The target was an SGNH hydrolase-type esterase domain-containing protein from Flavobacteriales, possibly a single domain of it: MTNCLFFGDSITYGVYDGILGGWVDNLKKYCHWRYCNDDSKEVSIFNMGIGGETTEGLIKRFDVEFVARKSPFDNLIFLCYHLIY

The starting design was a 92-residue minibinder: SDEFELYDDGDTFVLRFRFDDGLTVEVLLPKRFDVKNVVVRVIRDRKGNIMVTVAKLERSDDELERLVQESQEKYARERYGDDLEVSVERLN

A model of the two together, with the target as the first chain:
């Protein structure tokens, strides 16, 4: 079992994607469907986005929230942050 | 040309990206993330939107990494358009 943990802001959370869902949530649905239908590798997607978060906020929560969700096997970590110029 | 720096400030790792137009972006990483086997992607459009993705793999999974990155790029093109600059840096 592989756990994929997605930390990030409102884009990761999917705040603005109420009709079609956010890209992380759609990836979760796809991986779940694939496992249930194709006997493919089990991949668990965790959407850990927080609206308005910066990497400063990430520093404060990362260790606790990672340990709570990590797999004893394989873990992939994605930090996905959106900035406006 | 764009510039990329990585440094350790004692409590965190800091990724600093300088764009040609003088914009500087800093991303803080927790020390547990250690900067080995890390891929950094920066996606920028003409309107000032910047998306930064940092991926850490405890074990290599090239297929899953590509799936995630392709999903994010598809989303970025749908939301911000096709005129995107993508920069990729690998840290070992």
């Amino acid at each position: 079992m592989t756990n994929c943990l997605f930390f990030g802001d409102s884009i990761t959370y999917g705040v603005y994607d109420g009709i079609l869902g956010g890209w992380v949530d759609n990836l979760k649905k796809y991986c779940h469907w694939r496992y249930c239908n194709d006997d493919s590798k089990e991949v668990s997607i965790f959407n850990m986005g927080i609206g308005g978060e910066t990497t400063e906020g990430l520093i404060k929560r990362f260790d606790v929230e990672f340990v709570a969700r990590k797999s004893p096997f394989d873990n992939l970590i994605f930090l996905c942050y959106h900035l406006i110029y | 040309s764009d510039e990329f720096e990585l440094y350790d400030d004692g409590d965190t790792f800091v990724l600093r990206f300088r764009f040609d137009d003088g914009l500087t972006v800093e991303v803080l990483l927790p020390k547990r993330f250690d900067v080995k086997n890390v891929v950094v992607r920066v996606i920028r459009d003409r309107k000032g939107n910047i998306m930064v993705t940092v991926a850490k793999l405890e074990r290599s999974d090239d297929e899953l990494e590509r799936l995630v990155q392709e999903s994010q790029e598809k989303y970025a093109r749908e939301r911000y358009g096709d005129d995107l600059e993508v920069s990729v840096e690998r840290l070992n």

The site centered on the target's strand from D74 to I84, a mostly hydrophobic stretch alongside which the binder's fifth strand ran, backbone to backbone. On one side, the binder's third strand and the following loop lay against the target helix carrying T55, I59 and F62. On the other, the binder's helix covered target W23, L27 and Y30. Every structure and outcome here was computed, and none was checked by experiment. Each variant was built on the best design so far, the incumbent, and compared with it.

D61N was predicted to improve binding. In the loop leading into the binder's helix, D61 had formed a salt bridge with target K41, whereas the neutral asparagine only grazed target L76. Binder E63 took over the pairing with K41, and binder R59 traded its salt bridge with target D74 for a backbone hydrogen bond. Shedding a charge may have let this acidic part of the binder settle more comfortably. The variant became the incumbent.

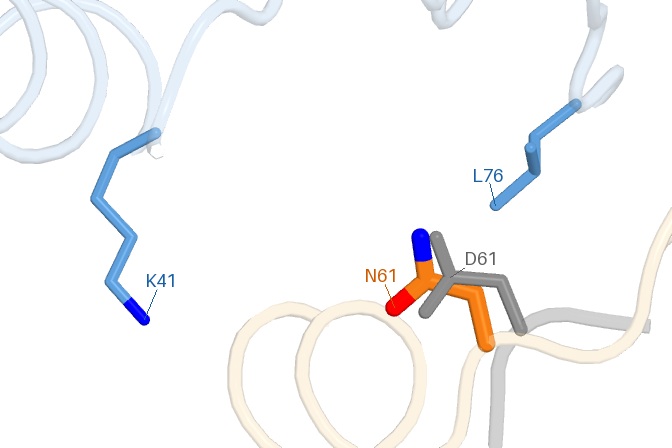
D61N with target K41 and L76, the old side chain in gray, the new one in orange and target residues in blue, as in all the close-ups. These views use one predicted model apiece and draw its polar contacts as dashes; the text goes by what most predictions agree on, which may be fewer bonds.

Together, L29I and F33W were predicted to impair binding. Binder L29, in the third strand, had brushed target I59, L79 and Y81, but isoleucine made no consistent contact. In the next loop, tryptophan kept the hold of F33 on target I77 and L79 and also reached F62. However, binder P30 lost target F62 and binder R32 lost F66. The larger ring may have displaced its neighbors, though either substitution could have been responsible.

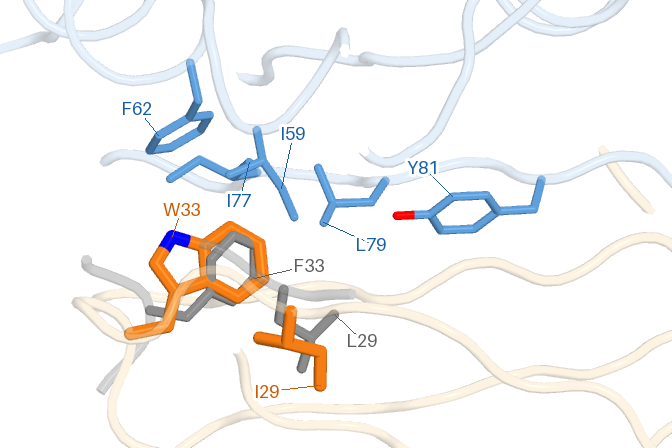
F33W and L29I with target I59, F62, I77, L79 and Y81.

Pairing I50M with R79I left predicted binding about the same. Methionine, in the binder's fifth strand, preserved the backbone hydrogen bond to target L83 and the contact with Y85, and added side-chain contact with L83. In the helix, R79 had only skimmed target I11 and D17, so isoleucine gave up little by drifting out of reach. Neither substitution was carried forward.

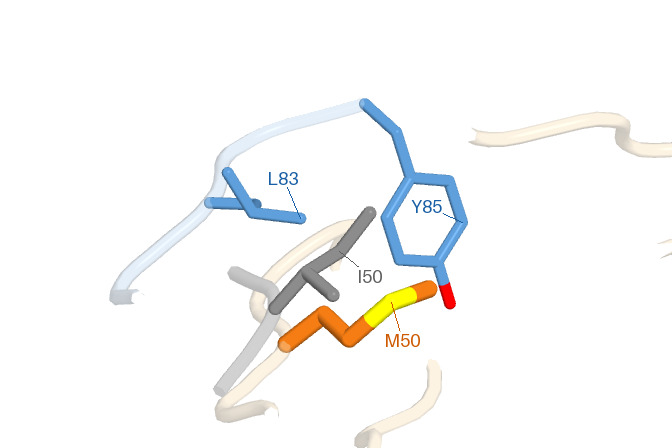
I50M with target L83 and Y85.

F33Y was predicted to weaken binding. Tyrosine still lay against target I77 and L79, and it added a hydrogen bond to the backbone of I77. Elsewhere the changes were mixed: binder V25 gained target L83, while binder V52 lost Y81 and the helix loosened around target W23 and L27. A hydroxyl is costly to bury among nonpolar side chains, and the new bond perhaps did not repay that cost.

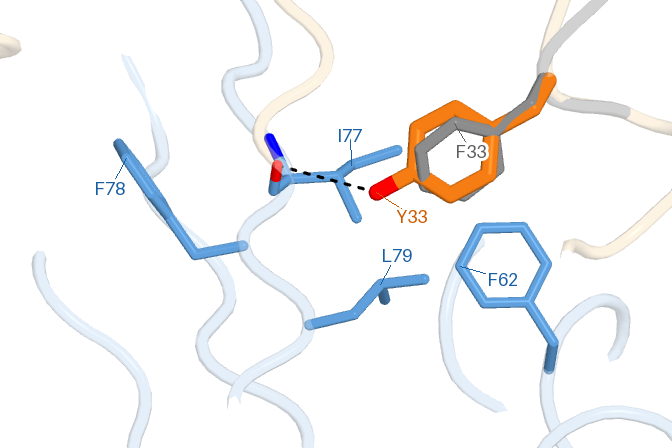
F33Y with target F62, I77, F78 and L79.

The combination of L29M and L57D was predicted to impair binding severely. Methionine remained as marginal at the interface as L29 had been. Binder L57, in the fifth strand, had rested against target L76, and the short, charged aspartate abandoned that contact. Binder V27, L28 and V52 all lost interactions with target Y81 as well. Removing a hydrophobic partner from L76 was a plausible cause, but the two effects could not be separated.

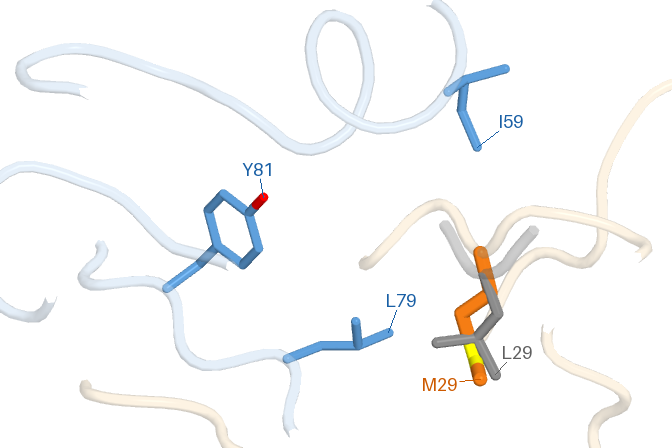
L29M with target I59, L79 and Y81.

With I50Q, predicted binding declined. Glutamine maintained the backbone hydrogen bond to target L83 and touched its side chain, but it no longer met Y85. Since both isoleucine and methionine had reached that ring, this end of the binder's strand seemed to prefer a nonpolar side chain, even with the backbone pairing intact.

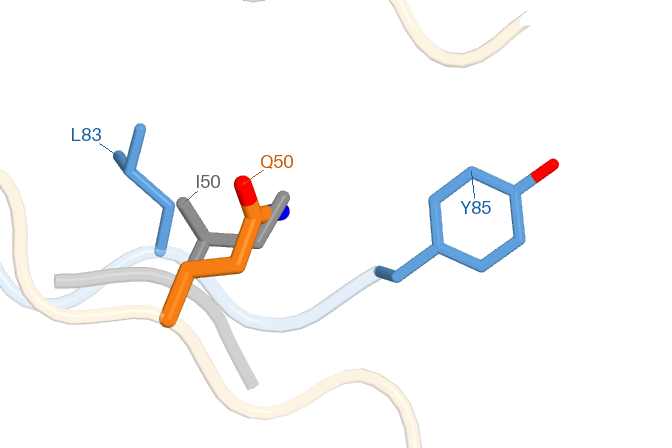
I50Q with target L83 and Y85.

A large impairment of binding was predicted for P30Q with L67V. Binder P30, just after the third strand, had nestled against target I59, F62 and L79, whereas glutamine only brushed I59. In the binder's helix, the shorter valine lost the contact of L67 with target Y30 and merely approached L27 and R34. Binder L28 also slipped off target T55 and I59. Hydrophobic contact thus thinned on both flanks of the paired strands, and either loss might have dominated.

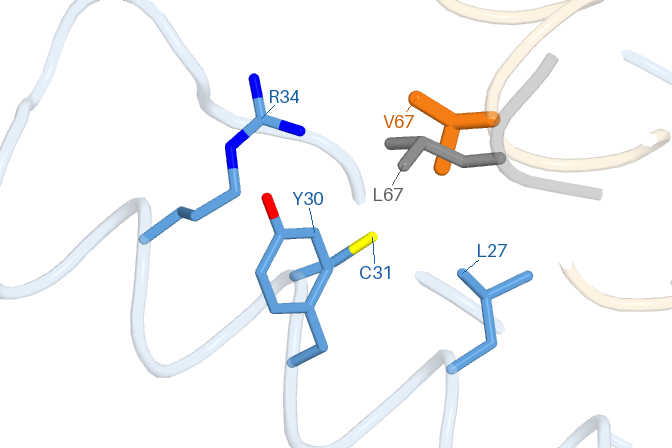
L67V with target L27, Y30, C31 and R34.

F33Q was predicted to impair binding. The binder's phenyl ring had covered target I77 and L79, and glutamine found no lasting partner. Binder V52 also lost target Y81. Taken with the tyrosine variant, this suggested that the patch was best served by a side chain that was both sizeable and wholly nonpolar.

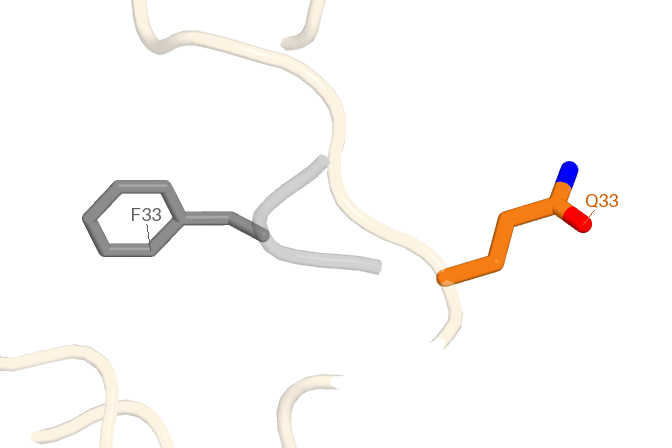
F33Q, with the old binder laid onto the new pose and no target residue close enough to be drawn.

Predicted binding fell sharply with Q72R. In the binder's helix, arginine lay against target W23 just as glutamine had, so the local contact did not explain the result. Farther off, binder V27, L28 and V52 lost their interactions with target Y81, although L28 gained others with T55 and E56. A long, charged side chain beside this largely nonpolar surface may have shifted the way the binder sat.

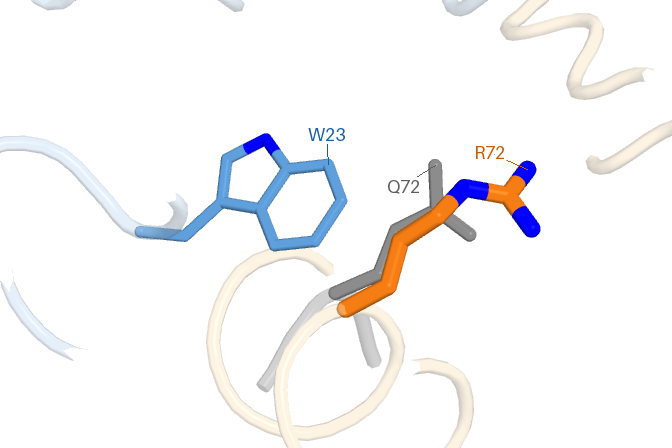
Q72R with target W23.

T12V and V52I together were predicted to improve binding. Valine, in a binder loop, kept the contact with target I59 while replacing the threonine hydroxyl with a methyl group. Isoleucine, in the fifth strand, kept both the backbone hydrogen bond and the side-chain contact with target Y81. Binder V25 gained target L83, and binder L28 gained E56 and a backbone hydrogen bond to T55. Both substitutions retained the β-branched shape that suits extended backbones while adding nonpolar surface, which may have made the fit snugger. Neither could be credited alone, and both entered the new incumbent.

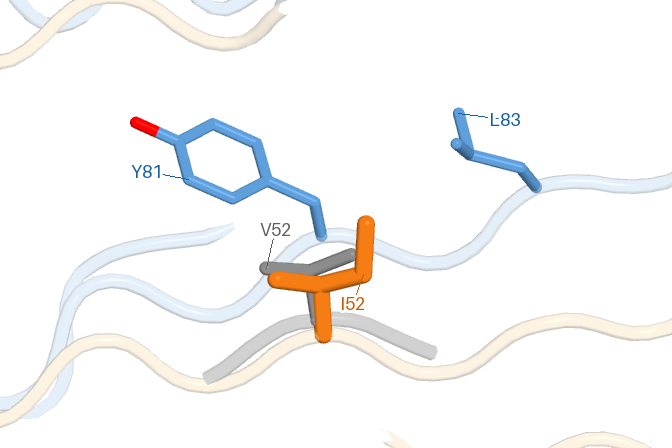
V52I with target Y81 and L83.

L29W was predicted to impair binding. The tryptophan made firm contact with target L79, which the binder's leucine had only grazed. Binder F33, however, lost L79 and picked up target F66, and binder V68 lost target L27. The bulky ring appeared to take over a surface that F33 already covered well.

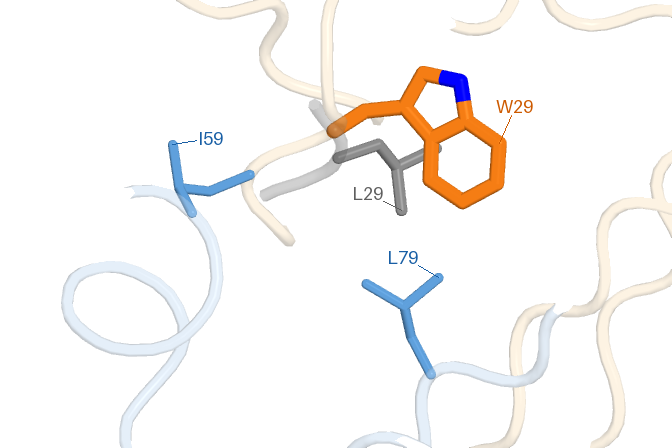
L29W with target I59 and L79.

L28Q made no appreciable difference to predicted binding. In the binder's third strand, leucine had touched target T55, E56 and I59 and made backbone hydrogen bonds to T55 and Y81. Glutamine retained only the T55 side-chain contact and the bond to Y81, while binder L29 and P30 gained target Y81 and L79, respectively. Those neighbors may have made up the difference. The incumbent kept its leucine.

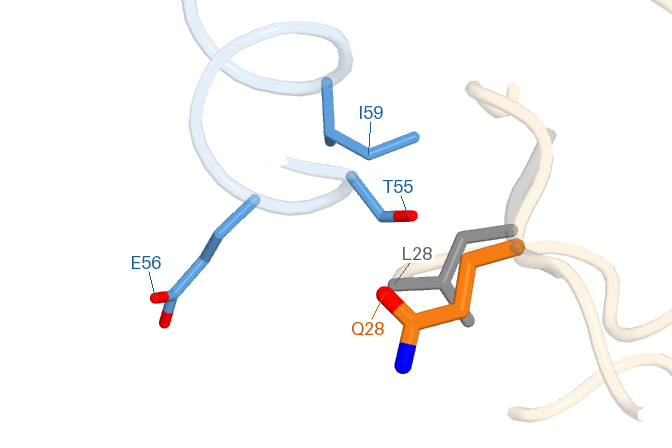
L28Q with target T55, E56 and I59.

For T53L with L57E, the prediction was impaired binding. Both lay in the binder's fifth strand. Leucine touched target F78 as threonine had, but glutamate, like aspartate before it, failed to engage target L76. The adjacent binder E58 also lost its backbone pairing with target N75. This again pointed to a hydrophobic need at position 57, although that position was never changed alone.

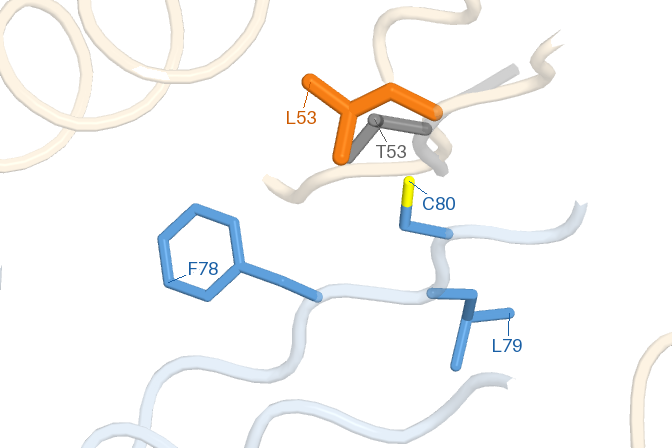
T53L with target F78, L79 and C80.

Combined with Y75S, T53L was also predicted to impair binding. This time the leucine reached target C80 as well as F78. In the binder's helix, Y75 had spanned target I11, D17 and W23 and hydrogen-bonded to D17, while the small serine retained only W23. Losing a ring that supplied both nonpolar surface and a polar partner seemed the likelier cause, but T53L, present in both weaker variants, could not be cleared.

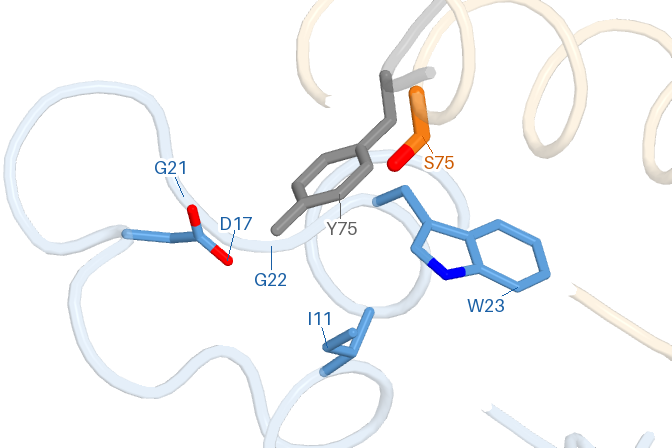
Y75S with target I11, D17, G21, G22 and W23.

Predicted binding held roughly steady under R32L plus Q72F. The binder's loop arginine had lain along target F62 and F66 and formed a salt bridge with D63, whereas leucine only touched D63. Phenylalanine at position 72 kept target W23 and extended to F78 and C80, though binder V68 lost target W23 and L27. Gains and losses may have canceled. Unlike arginine, an uncharged ring appeared tolerable at 72, at least in this pairing. The incumbent stood.

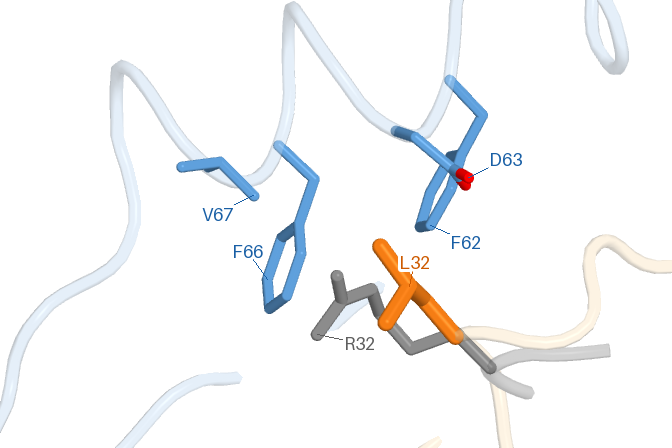
R32L with target F62, D63, F66 and V67.

L28D, too, left predicted binding essentially unchanged. Like glutamine, aspartate kept the contact with target T55 and the backbone hydrogen bond to Y81 while giving up E56 and I59, and binder L29 again gained Y81. That even a charge was accepted suggested that position 28 contributed mainly through its backbone. The substitution was not adopted.

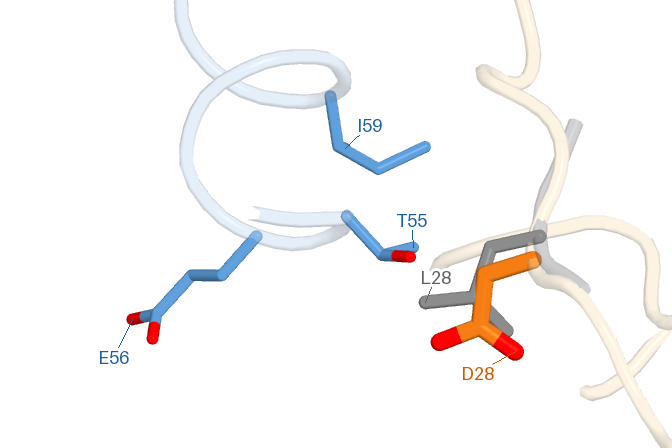
L28D with target T55, E56 and I59.

A55W was predicted to impair binding. In the binder's fifth strand, alanine had already touched target F78, and the much larger tryptophan found no additional partner. Farther along, binder E58 lost its hydrogen bonds to target N75, including the backbone pairing. The extra bulk may have pried that end of the strands apart.

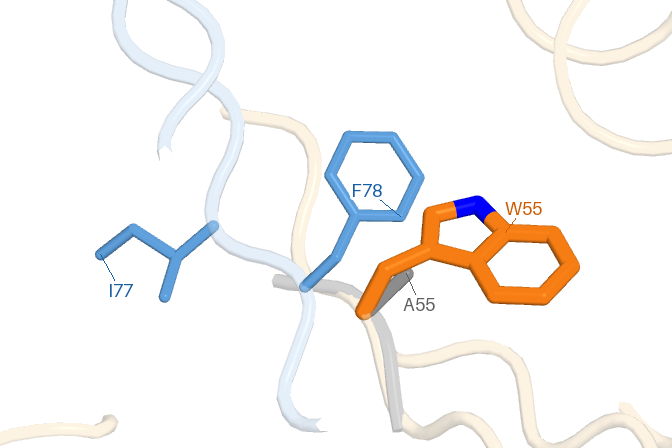
A55W with target I77 and F78.

E58I with L67E was predicted to impair binding greatly. Just past the fifth strand, binder E58 had hydrogen-bonded to both the backbone and the side chain of target N75, despite sitting near the like-charged D74. Isoleucine only skimmed those residues, and binder R59 lost its hydrogen bonds to target F73 and D74. In the helix, glutamate exchanged the contact of L67 with target Y30 for a salt bridge with R34. Neither that ion pair nor the removal of the charge beside D74 rescued the variant, and the blame could not be divided.

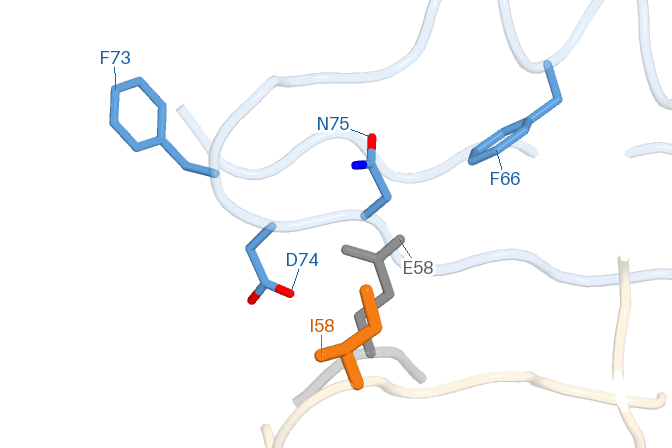
E58I with target F66, F73, D74 and N75.

R59Y was predicted to weaken binding. The binder's loop arginine had hydrogen-bonded to the backbone of target F73 and, through its own backbone, to D74. Tyrosine stayed against D74 but made neither bond, and binder E58 lost its backbone pairing with target N75. A flexible hydrogen-bond donor seemed to suit this polar corner better than a rigid ring.

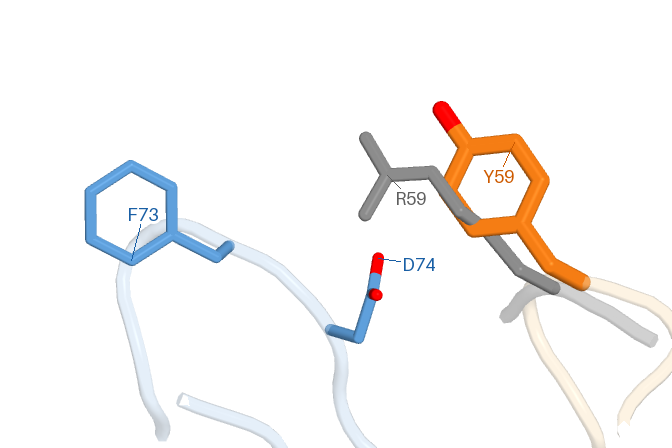
R59Y with target F73 and D74.

The best design overall carried T12V, V52I and D61N, and it was predicted to bind far better than the start, with a confidently modelled interface: SDEFELYDDGDVFVLRFRFDDGLTVEVLLPKRFDVKNVVVRVIRDRKGNIMITVAKLERSNDELERLVQESQEKYARERYGDDLEVSVERLN

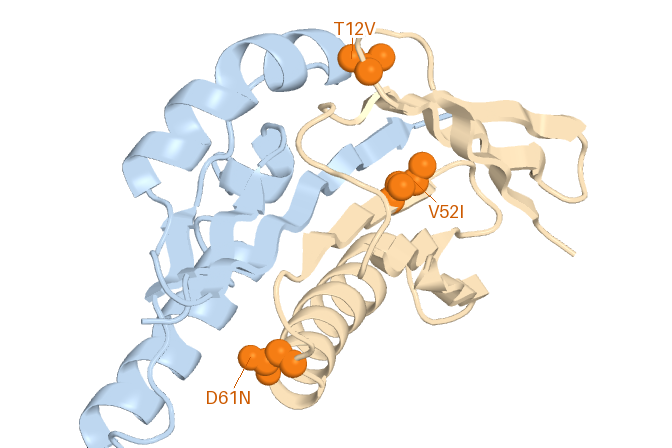
The final complex, with the target in pale blue, the binder in pale orange and the side chains that differ from the start as orange spheres.

The predictions favored a binder that paired its backbone with the target's strand from N75 to Y85 and covered the surfaces on either side with well-fitted nonpolar groups. Along the binder's fifth strand, that meant a hydrophobic residue at 50 for target Y85, isoleucine at 52 for Y81 (tested only with valine at 12 for I59), a small residue at 55 against F78 and probably leucine at 57 for L76. The polar end did best with binder E58 and R59 hydrogen-bonding to target F73 through N75, and with neutral asparagine at 61.

On one flank, the predictions favored phenylalanine at 33 for target I77 and L79. On the evidence of paired substitutions, they also favored keeping binder P30 against target I59 and F62 and, on the other flank, L67 against Y30 and Y75 against I11, D17 and W23. Position 28 tolerated polar and acidic side chains. They disfavored tryptophan at 29 or 55, polar groups at 33 or 50, arginine at 72, tyrosine at 59 and, less certainly, acids at 57 or 67. An added contact seldom helped when it cost the strand pairing or unseated a well-placed neighbor.